# Nanobody variants against a bacterial nucleotidyltransferase domain

The target is a bacterial polymerase beta nucleotidyltransferase domain-containing protein, and the binder is a 123-residue nanobody.

Target sequence: MDEIQKIIKEFKLGLKNLYGERFKEIILFGSFAKRQFNENSDIDLVIVLENIESPGREIDRMIDIITEINLKYNVLLSVVPVSINDYKNLNSPLLINVRKEGITT

Starting nanobody: EVQLVESGGGLVQPGGSLRLSCAASGFTFDYYYTYWVRQAPGKGLEWVSEISPGTDRTKYADSVEGRFTISRDNAKNTLYLQMNSLRPEDTAVYYCAKPKGFFAEINLESLSRGQGTLVTVSS

Computed backbone of the complex, before any changes:
């Protein structure tokens, strides 16, 4: 868990450099947030941005940072880019669960 | 429910072309890398091509590079494979596939895939 928080902190610094003021928060969810993970579990992260053109294009922008961290720490980051408006207001099953059980980092 | 439905296969002569389509539903399509994989008669599953969620990054197996082009339309939840200069060796069932996670590096056996579309390249 402390190792995961170190990894997320490094990722957050990379995203702050990439996005500047558009970057808002990273929320940990899924098996790591519930302490139900194993050695093959993805680290599931919601990436909150000021705005989103499309989720796929944001992932493409992040992919080099994700790959660097994955190789450095031998982990699998899985990211869900969302706008801050959707994070607060969208009633998708994923975001309802993230707001309830997610860990702000 | 995740659904991937391939279409566009058929019989074609060597040197011909086909365009495969894959209609995706039941998941957020533009979060995922997507793949074409194929299985020749009596053979194992072979990775053919991949494309990033935002479409900026593509990769191809050496055997098809320069002849096949992967593309996707995220507004229509559709993946494509343009196959040119087809050879008898390209004969296979072609599958559209997605990984468990949101980006590349996959075990082929862990991919979610459709029922496939048959491509036969023969004189």
């Amino acid at each position: 868990m402390d190792e995961i928080q170190k990894i997320i902190k490094e990722f957050k610094l990379g995203l702050k450099n990439l996005y500047g003021e558009r970057f808002k928060e990273i929320i940990l969810f899924g098996s790591f947030a519930k302490r139900q993970f194993n050695e093959n579990s993805d680290i599931d992260l919601v990436i909150v941005l000021e705005n989103i053109e499309s989720p796929g294009r944001e992932i493409d922008r992040m992919i080099d940072i994700i790959t660097e961290i994955n190789l450095k720490y031998n982990v699998l980051l899985s990211v869900v880019p969302v706008s801050i408006n959707d994070y607060k207001n969208l009633n998708s099953p994923l975001l309802i669960n993230v707001r309830k059980e997610g860990i702000t980092t | 429910e995740v659904q991937l439905v391939e279409s566009g296969g058929g019989l074609v002569q060597p040197g011909g072309s086909l365009r495969l389509s894959c209609a995706a539903s039941g998941f957020t399509f533009d979060y995922y890398y997507t793949y074409w994989v194929r299985q020749a008669p009596g053979k194992g599953l072979e990775w053919v091509s991949e494309i990033s969620p935002g479409t900026d990054r593509t990769k191809y197996a050496d055997s098809v590079e320069g002849r096949f082009t992967i593309s996707r339309d995220n507004a229509k939840n559709t993946l494509y494979l343009q196959m040119n200069s087809l050879r008898p060796e390209d004969t296979a069932v072609y599958y559209c596939a997605k990984p468990k996670g949101f980006f590349a590096e996959i075990n082929l056996e862990s991919l979610s895939r459709g029922q496939g579309t048959l491509v036969t390249v023969s004189s």

The target's site combines a helical surface (P55, G56, R57, I59, D60, I63, D64, I66, N70), a strand (L77 to P81) and the loop residues D42 and L76. Numbering runs sequentially along each chain, with no antibody scheme.

All structures and binding effects here are computed, and none is measured. Each variant carries one mutation in the incumbent, the best nanobody so far, and is compared with it.

## 1. G54D

Problem: How would binding shift if the binder took on G54D in CDR2?

Solution: It would probably weaken sharply, so the starting design stays. The backbone of binder G54 hydrogen-bonds to target D60 and to the backbone of target G56. With aspartate, no reliable bound arrangement emerges. Such a close approach to the helix may leave no room for a side chain.

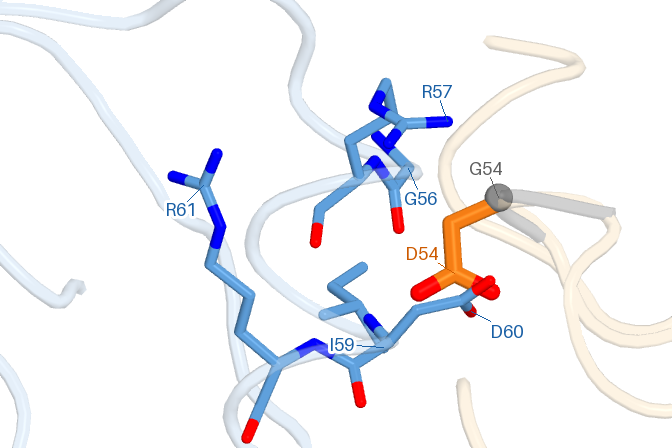
G54D is overlaid on the incumbent's pose near target G56 and D60, with the old residue gray, the new orange and the target blue. Each close-up shows one of several predicted models, with close polar atoms joined by dashes; the text follows the consensus of the predictions, so the two can differ.

## 2. T55G

Problem: Is T55G in CDR2 expected to raise or lower affinity?

Solution: It is expected to raise it, and this variant becomes the incumbent. Binder position 55 keeps its backbone hydrogen bond to target D60, while binder D30 loses its backbone bond to target G56. These contacts do not explain the gain, though glycine may let the loop turn with less strain.

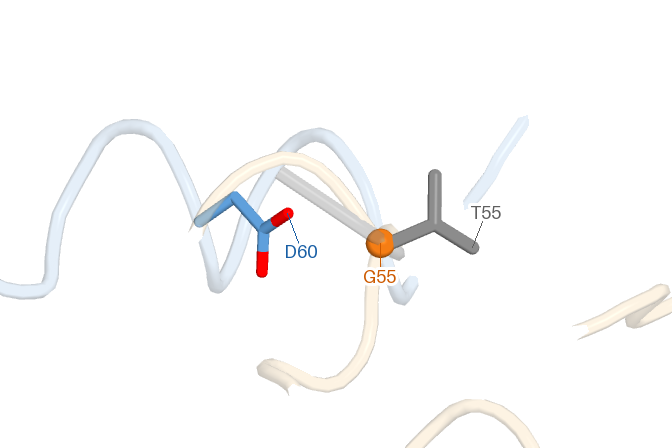
T55G is shown beside target D60.

## 3. P53Q

Problem: Is the CDR2 variant P53Q predicted to be the better binder?

Solution: No, it is predicted to be far worse. Binder P53 rests against target I59, whereas the glutamine variant cannot be placed with confidence. Proline plausibly supplies both a compact nonpolar surface and a constraint on loop shape.

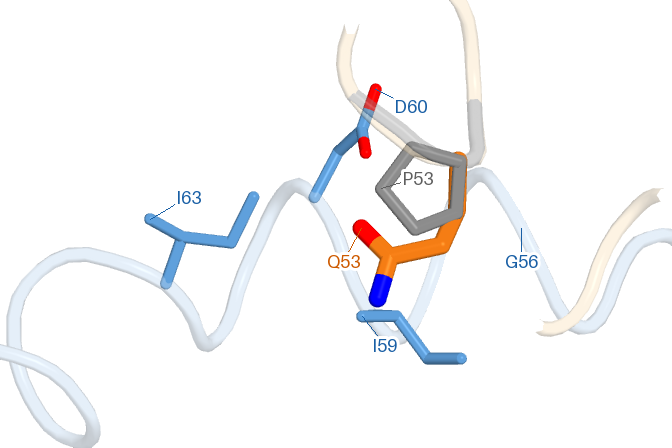
P53Q is overlaid on the incumbent's pose near target I59 and I63.

## 4. G54R

Problem: Before G54R in CDR2 goes on an order sheet, is it likely to hurt binding?

Solution: Yes, predicted binding suffers badly. Glycine's backbone bonds to target G56 and D60 give way to an uncertain placement. Positive charge fails as negative charge does, which points toward size or backbone geometry.

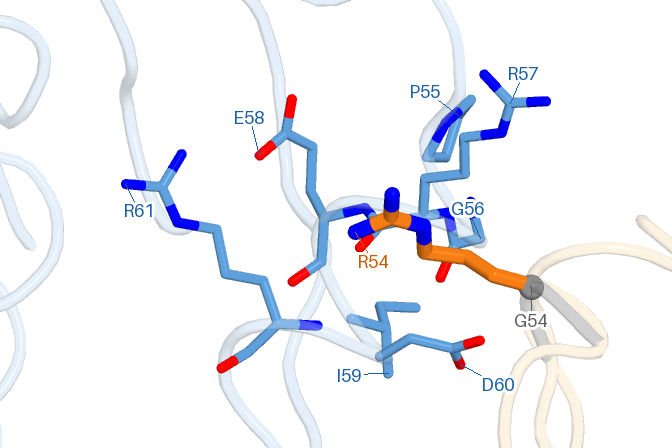
G54R is overlaid on the incumbent's pose near target G56, R57 and D60.

## 5. G54D

Problem: How would binding shift with G54D now that the binder carries T55G?

Solution: It would probably weaken sharply again. The incumbent's G54 still bonds to target G56 and D60, and the aspartate variant again has no convincing fit. A neighboring glycine apparently cannot compensate.

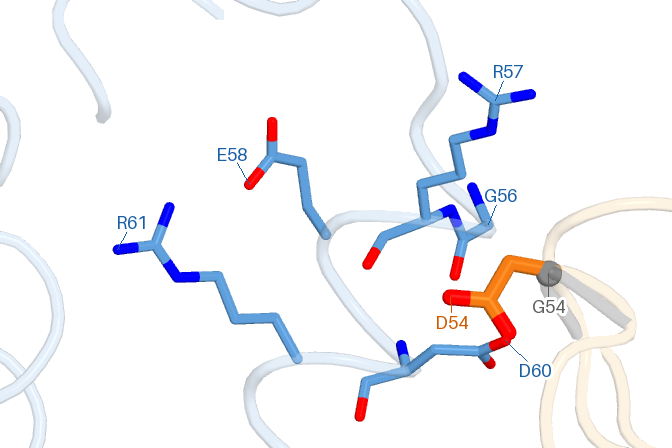
G54D is overlaid on the incumbent's pose near target G56, E58 and D60.

## 6. P53R

Problem: Is P53R in CDR2 expected to enhance or reduce affinity?

Solution: It is expected to reduce it greatly. Replacing the proline that touches target I59 leaves no dependable model of the complex. A long, charged side chain seems a poor partner for this hydrophobic spot.

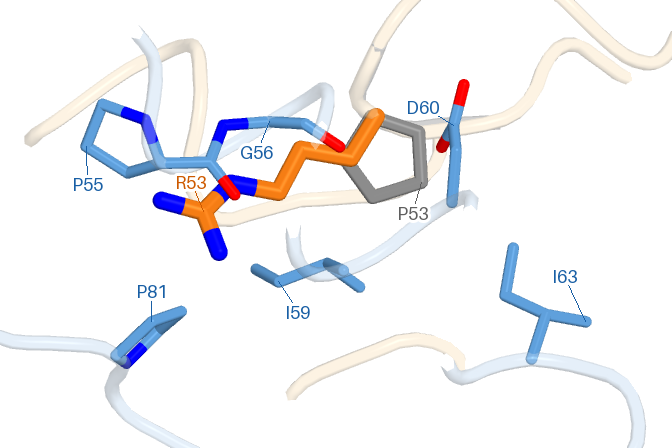
P53R is overlaid on the incumbent's pose near target I59, D60 and I63.

## 7. G54N

Problem: Is the CDR2 variant G54N predicted to bind better than the incumbent?

Solution: No, the prediction is far worse. Where glycine bonds to target G56 and D60, asparagine leaves the binding mode unresolved. Since asparagine is neutral, charge alone is unlikely to explain the losses here.

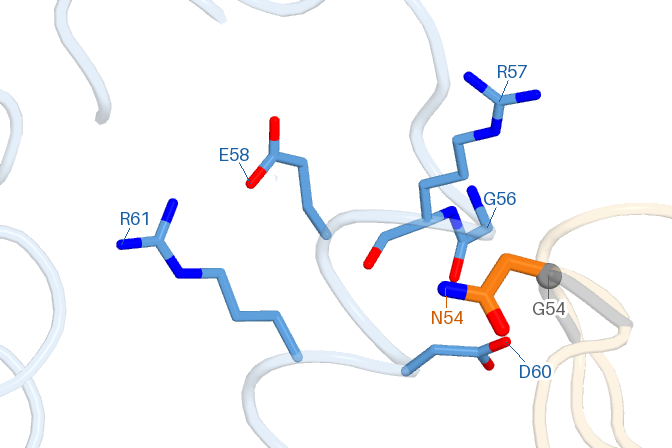
G54N is overlaid on the incumbent's pose near target G56, R57 and D60.

## 8. F102M

Problem: Would ordering the binder with F102M in CDR3 cost any binding?

Solution: No, it is predicted to help greatly, and it joins T55G in the incumbent. Binder F102 lies against target S78 and V80, while methionine contacts S78 and V79. Its flexible, unbranched side chain may follow the strand more closely than a rigid ring can.

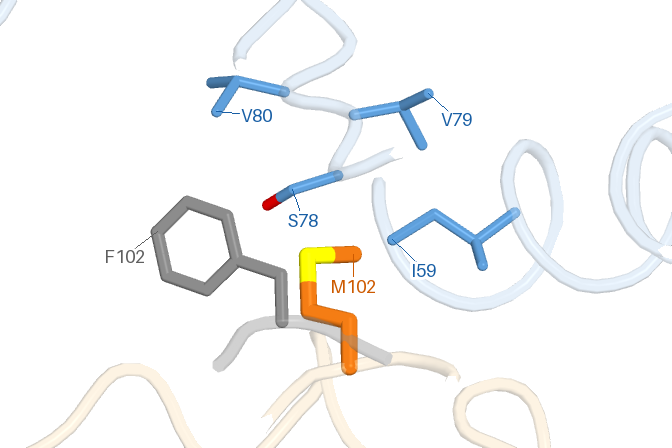
F102M is shown with target I59, S78, V79 and V80.

## 9. Y33F

Problem: How would binding respond to Y33F in CDR1?

Solution: It would probably not shift, so the incumbent keeps Y33. Either ring sits against target I63, suggesting that the tyrosine hydroxyl adds little.

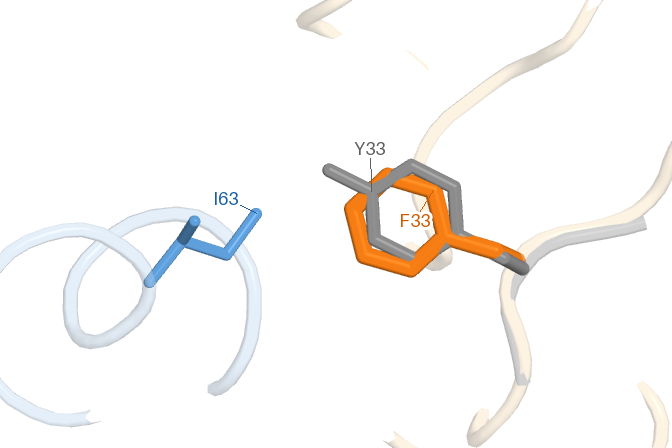
Y33F is shown beside target I63.

## 10. D56R

Problem: Is D56R in CDR2 expected to be affinity-enhancing or affinity-reducing?

Solution: It is expected to be reducing. Binder D56 makes a backbone hydrogen bond to target D60 despite their like charges. Arginine keeps that bond and leans against D60, but brings its positive charge near target R57. The new repulsion may outweigh relief of the old one.

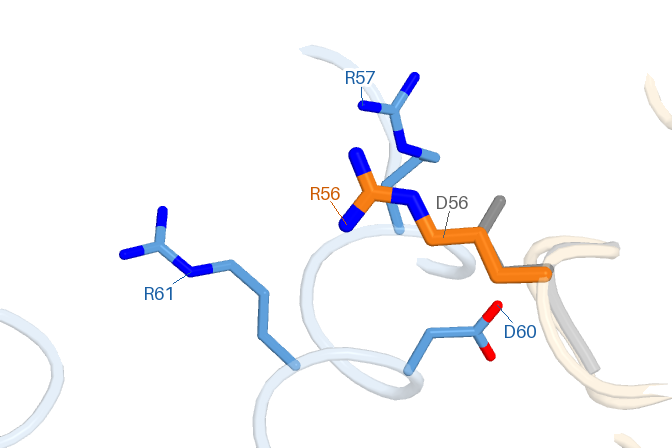
D56R is shown with target R57, D60 and R61.

## 11. G101N

Problem: Is the CDR3 variant G101N predicted to be the stronger binder?

Solution: No, it is predicted to be comparable, and G101 stays. Both residues only graze target D42, so the added amide probably has little to gain or disturb.

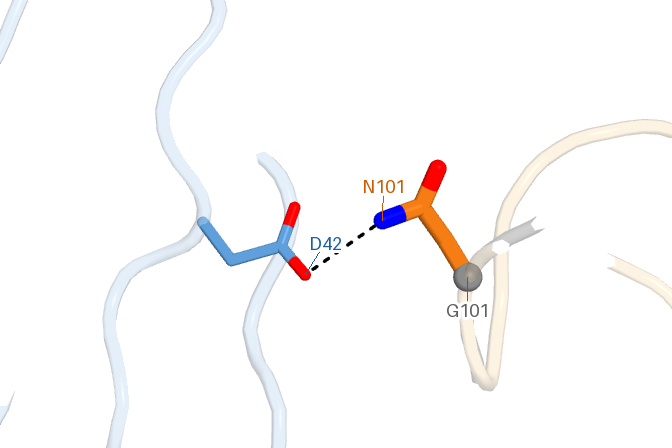
G101N is shown beside target D42.

## 12. M102L

Problem: Before M102L in CDR3 is ordered, should it be expected to hurt binding?

Solution: Yes, modelled binding suffers heavily. Leucine keeps methionine's contact with target S78 but loses V79, and binder F103 loses touch with target I59. Hydrophobicity alone seems insufficient: the shorter, branched side chain may fit the strand poorly and unsettle its neighbor.

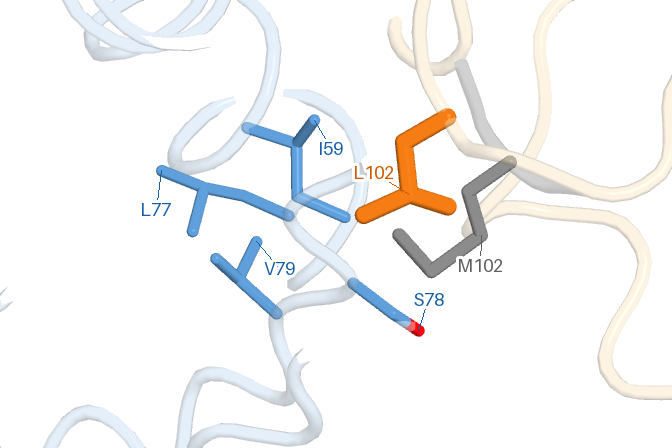
M102L is shown with target I59, L77, S78 and V79.

## 13. R57H

Problem: How would binding change if the binder took on R57H in CDR2?

Solution: It would likely weaken. Binder R57 lies along target I63 and forms a salt bridge with target D64. Histidine gives up both for a contact with target D60, presumably because it is shorter and mostly uncharged.

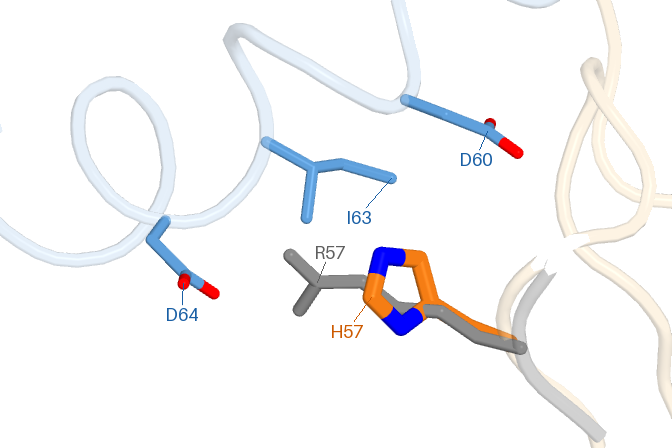
Binder R57H is shown with target D60, I63 and D64.

## 14. P53K

Problem: Is P53K in CDR2 expected to increase or decrease affinity?

Solution: A large decrease is expected. Proline contacts target I59, while the lysine variant finds no trustworthy position on the target. As with glutamine and arginine, a long polar chain may spoil both packing and loop shape.

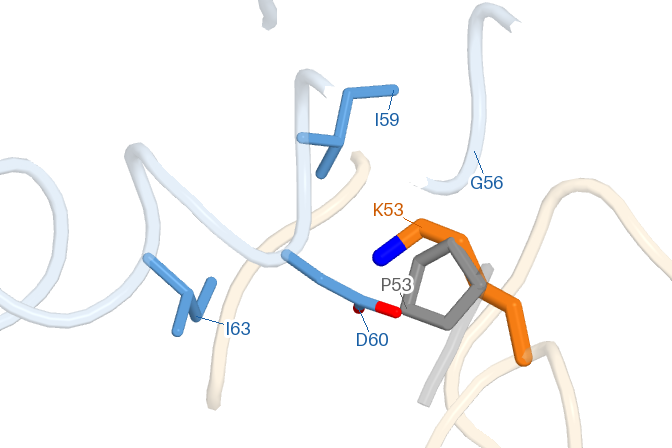
P53K is shown with target G56, I59, D60 and I63.

## 15. Y31V

Problem: Is the CDR1 variant Y31V predicted to bind more tightly?

Solution: No, it is predicted to be far weaker. Binder Y31 spans target P55, I59 and V80, whereas valine reaches only I59. Binder D30 picks up a contact with P55, but that apparently cannot replace a ring bridging helix and strand.

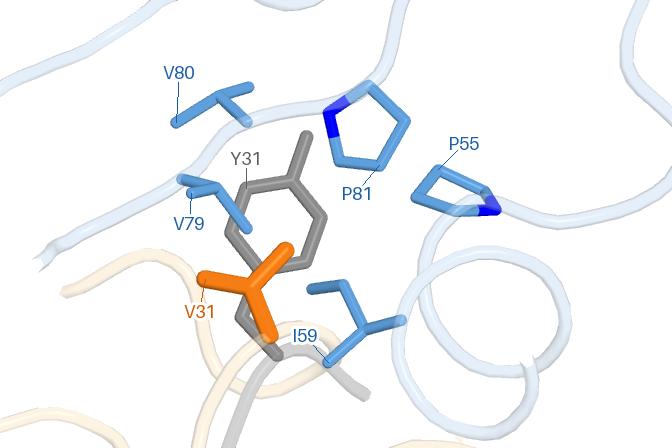
Y31V is shown with target P55, I59 and V80.

## 16. Y31G

Problem: If Y31G in CDR1 went on the order sheet, would binding suffer?

Solution: Yes, it is predicted to suffer severely. Glycine removes the side chain that meets target P55, I59 and V80, and no credible complex results. Together with valine, this suggests that the position needs bulk and reach.

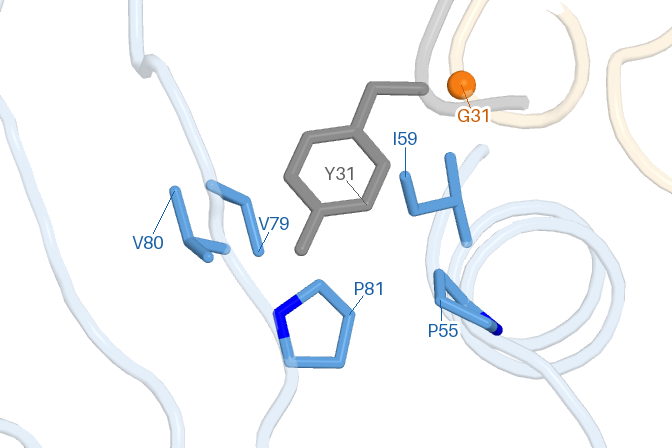
Y31G is shown with target P55, I59 and V80.

## What the target favors

The best design carries T55G and F102M. It is predicted to bind far better than the starting nanobody, with moderate confidence in its modelled interface.

Final nanobody: EVQLVESGGGLVQPGGSLRLSCAASGFTFDYYYTYWVRQAPGKGLEWVSEISPGGDRTKYADSVEGRFTISRDNAKNTLYLQMNSLRPEDTAVYYCAKPKGMFAEINLESLSRGQGTLVTVSS

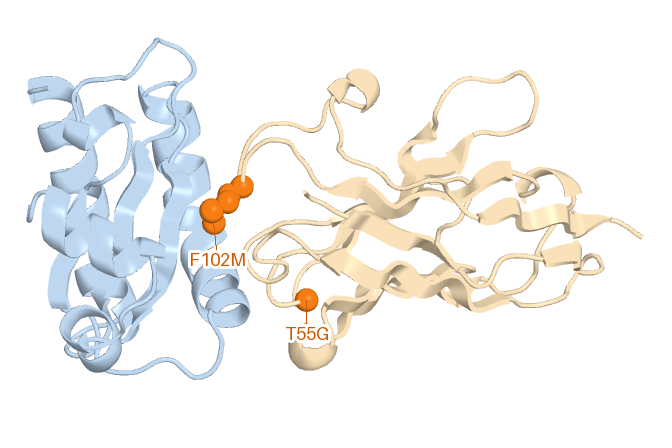
The final complex has the target in pale blue and the binder in pale orange, with orange spheres marking T55G and F102M.

Against the target's helical surface, the predictions favor a compact CDR2 with proline at binder position 53 and glycines at 54 and 55. Binder S52 and the backbone of positions 54 to 56 hydrogen-bond to target D60, while the long, positive binder R57 reaches target D64.

Across the hydrophobic patch between helix and strand, they favor a large aromatic residue at binder position 31 and flexible methionine at 102. Binder F103 covers target I59, I63 and I66, though no variant tests it. Binder position 33 accepts tyrosine or phenylalanine, and 101 accepts glycine or asparagine.

In the binder, the predictions argue against long polar residues at 53, an added side chain at 54, arginine at 56, histidine at 57, small residues at 31, and leucine or phenylalanine at 102.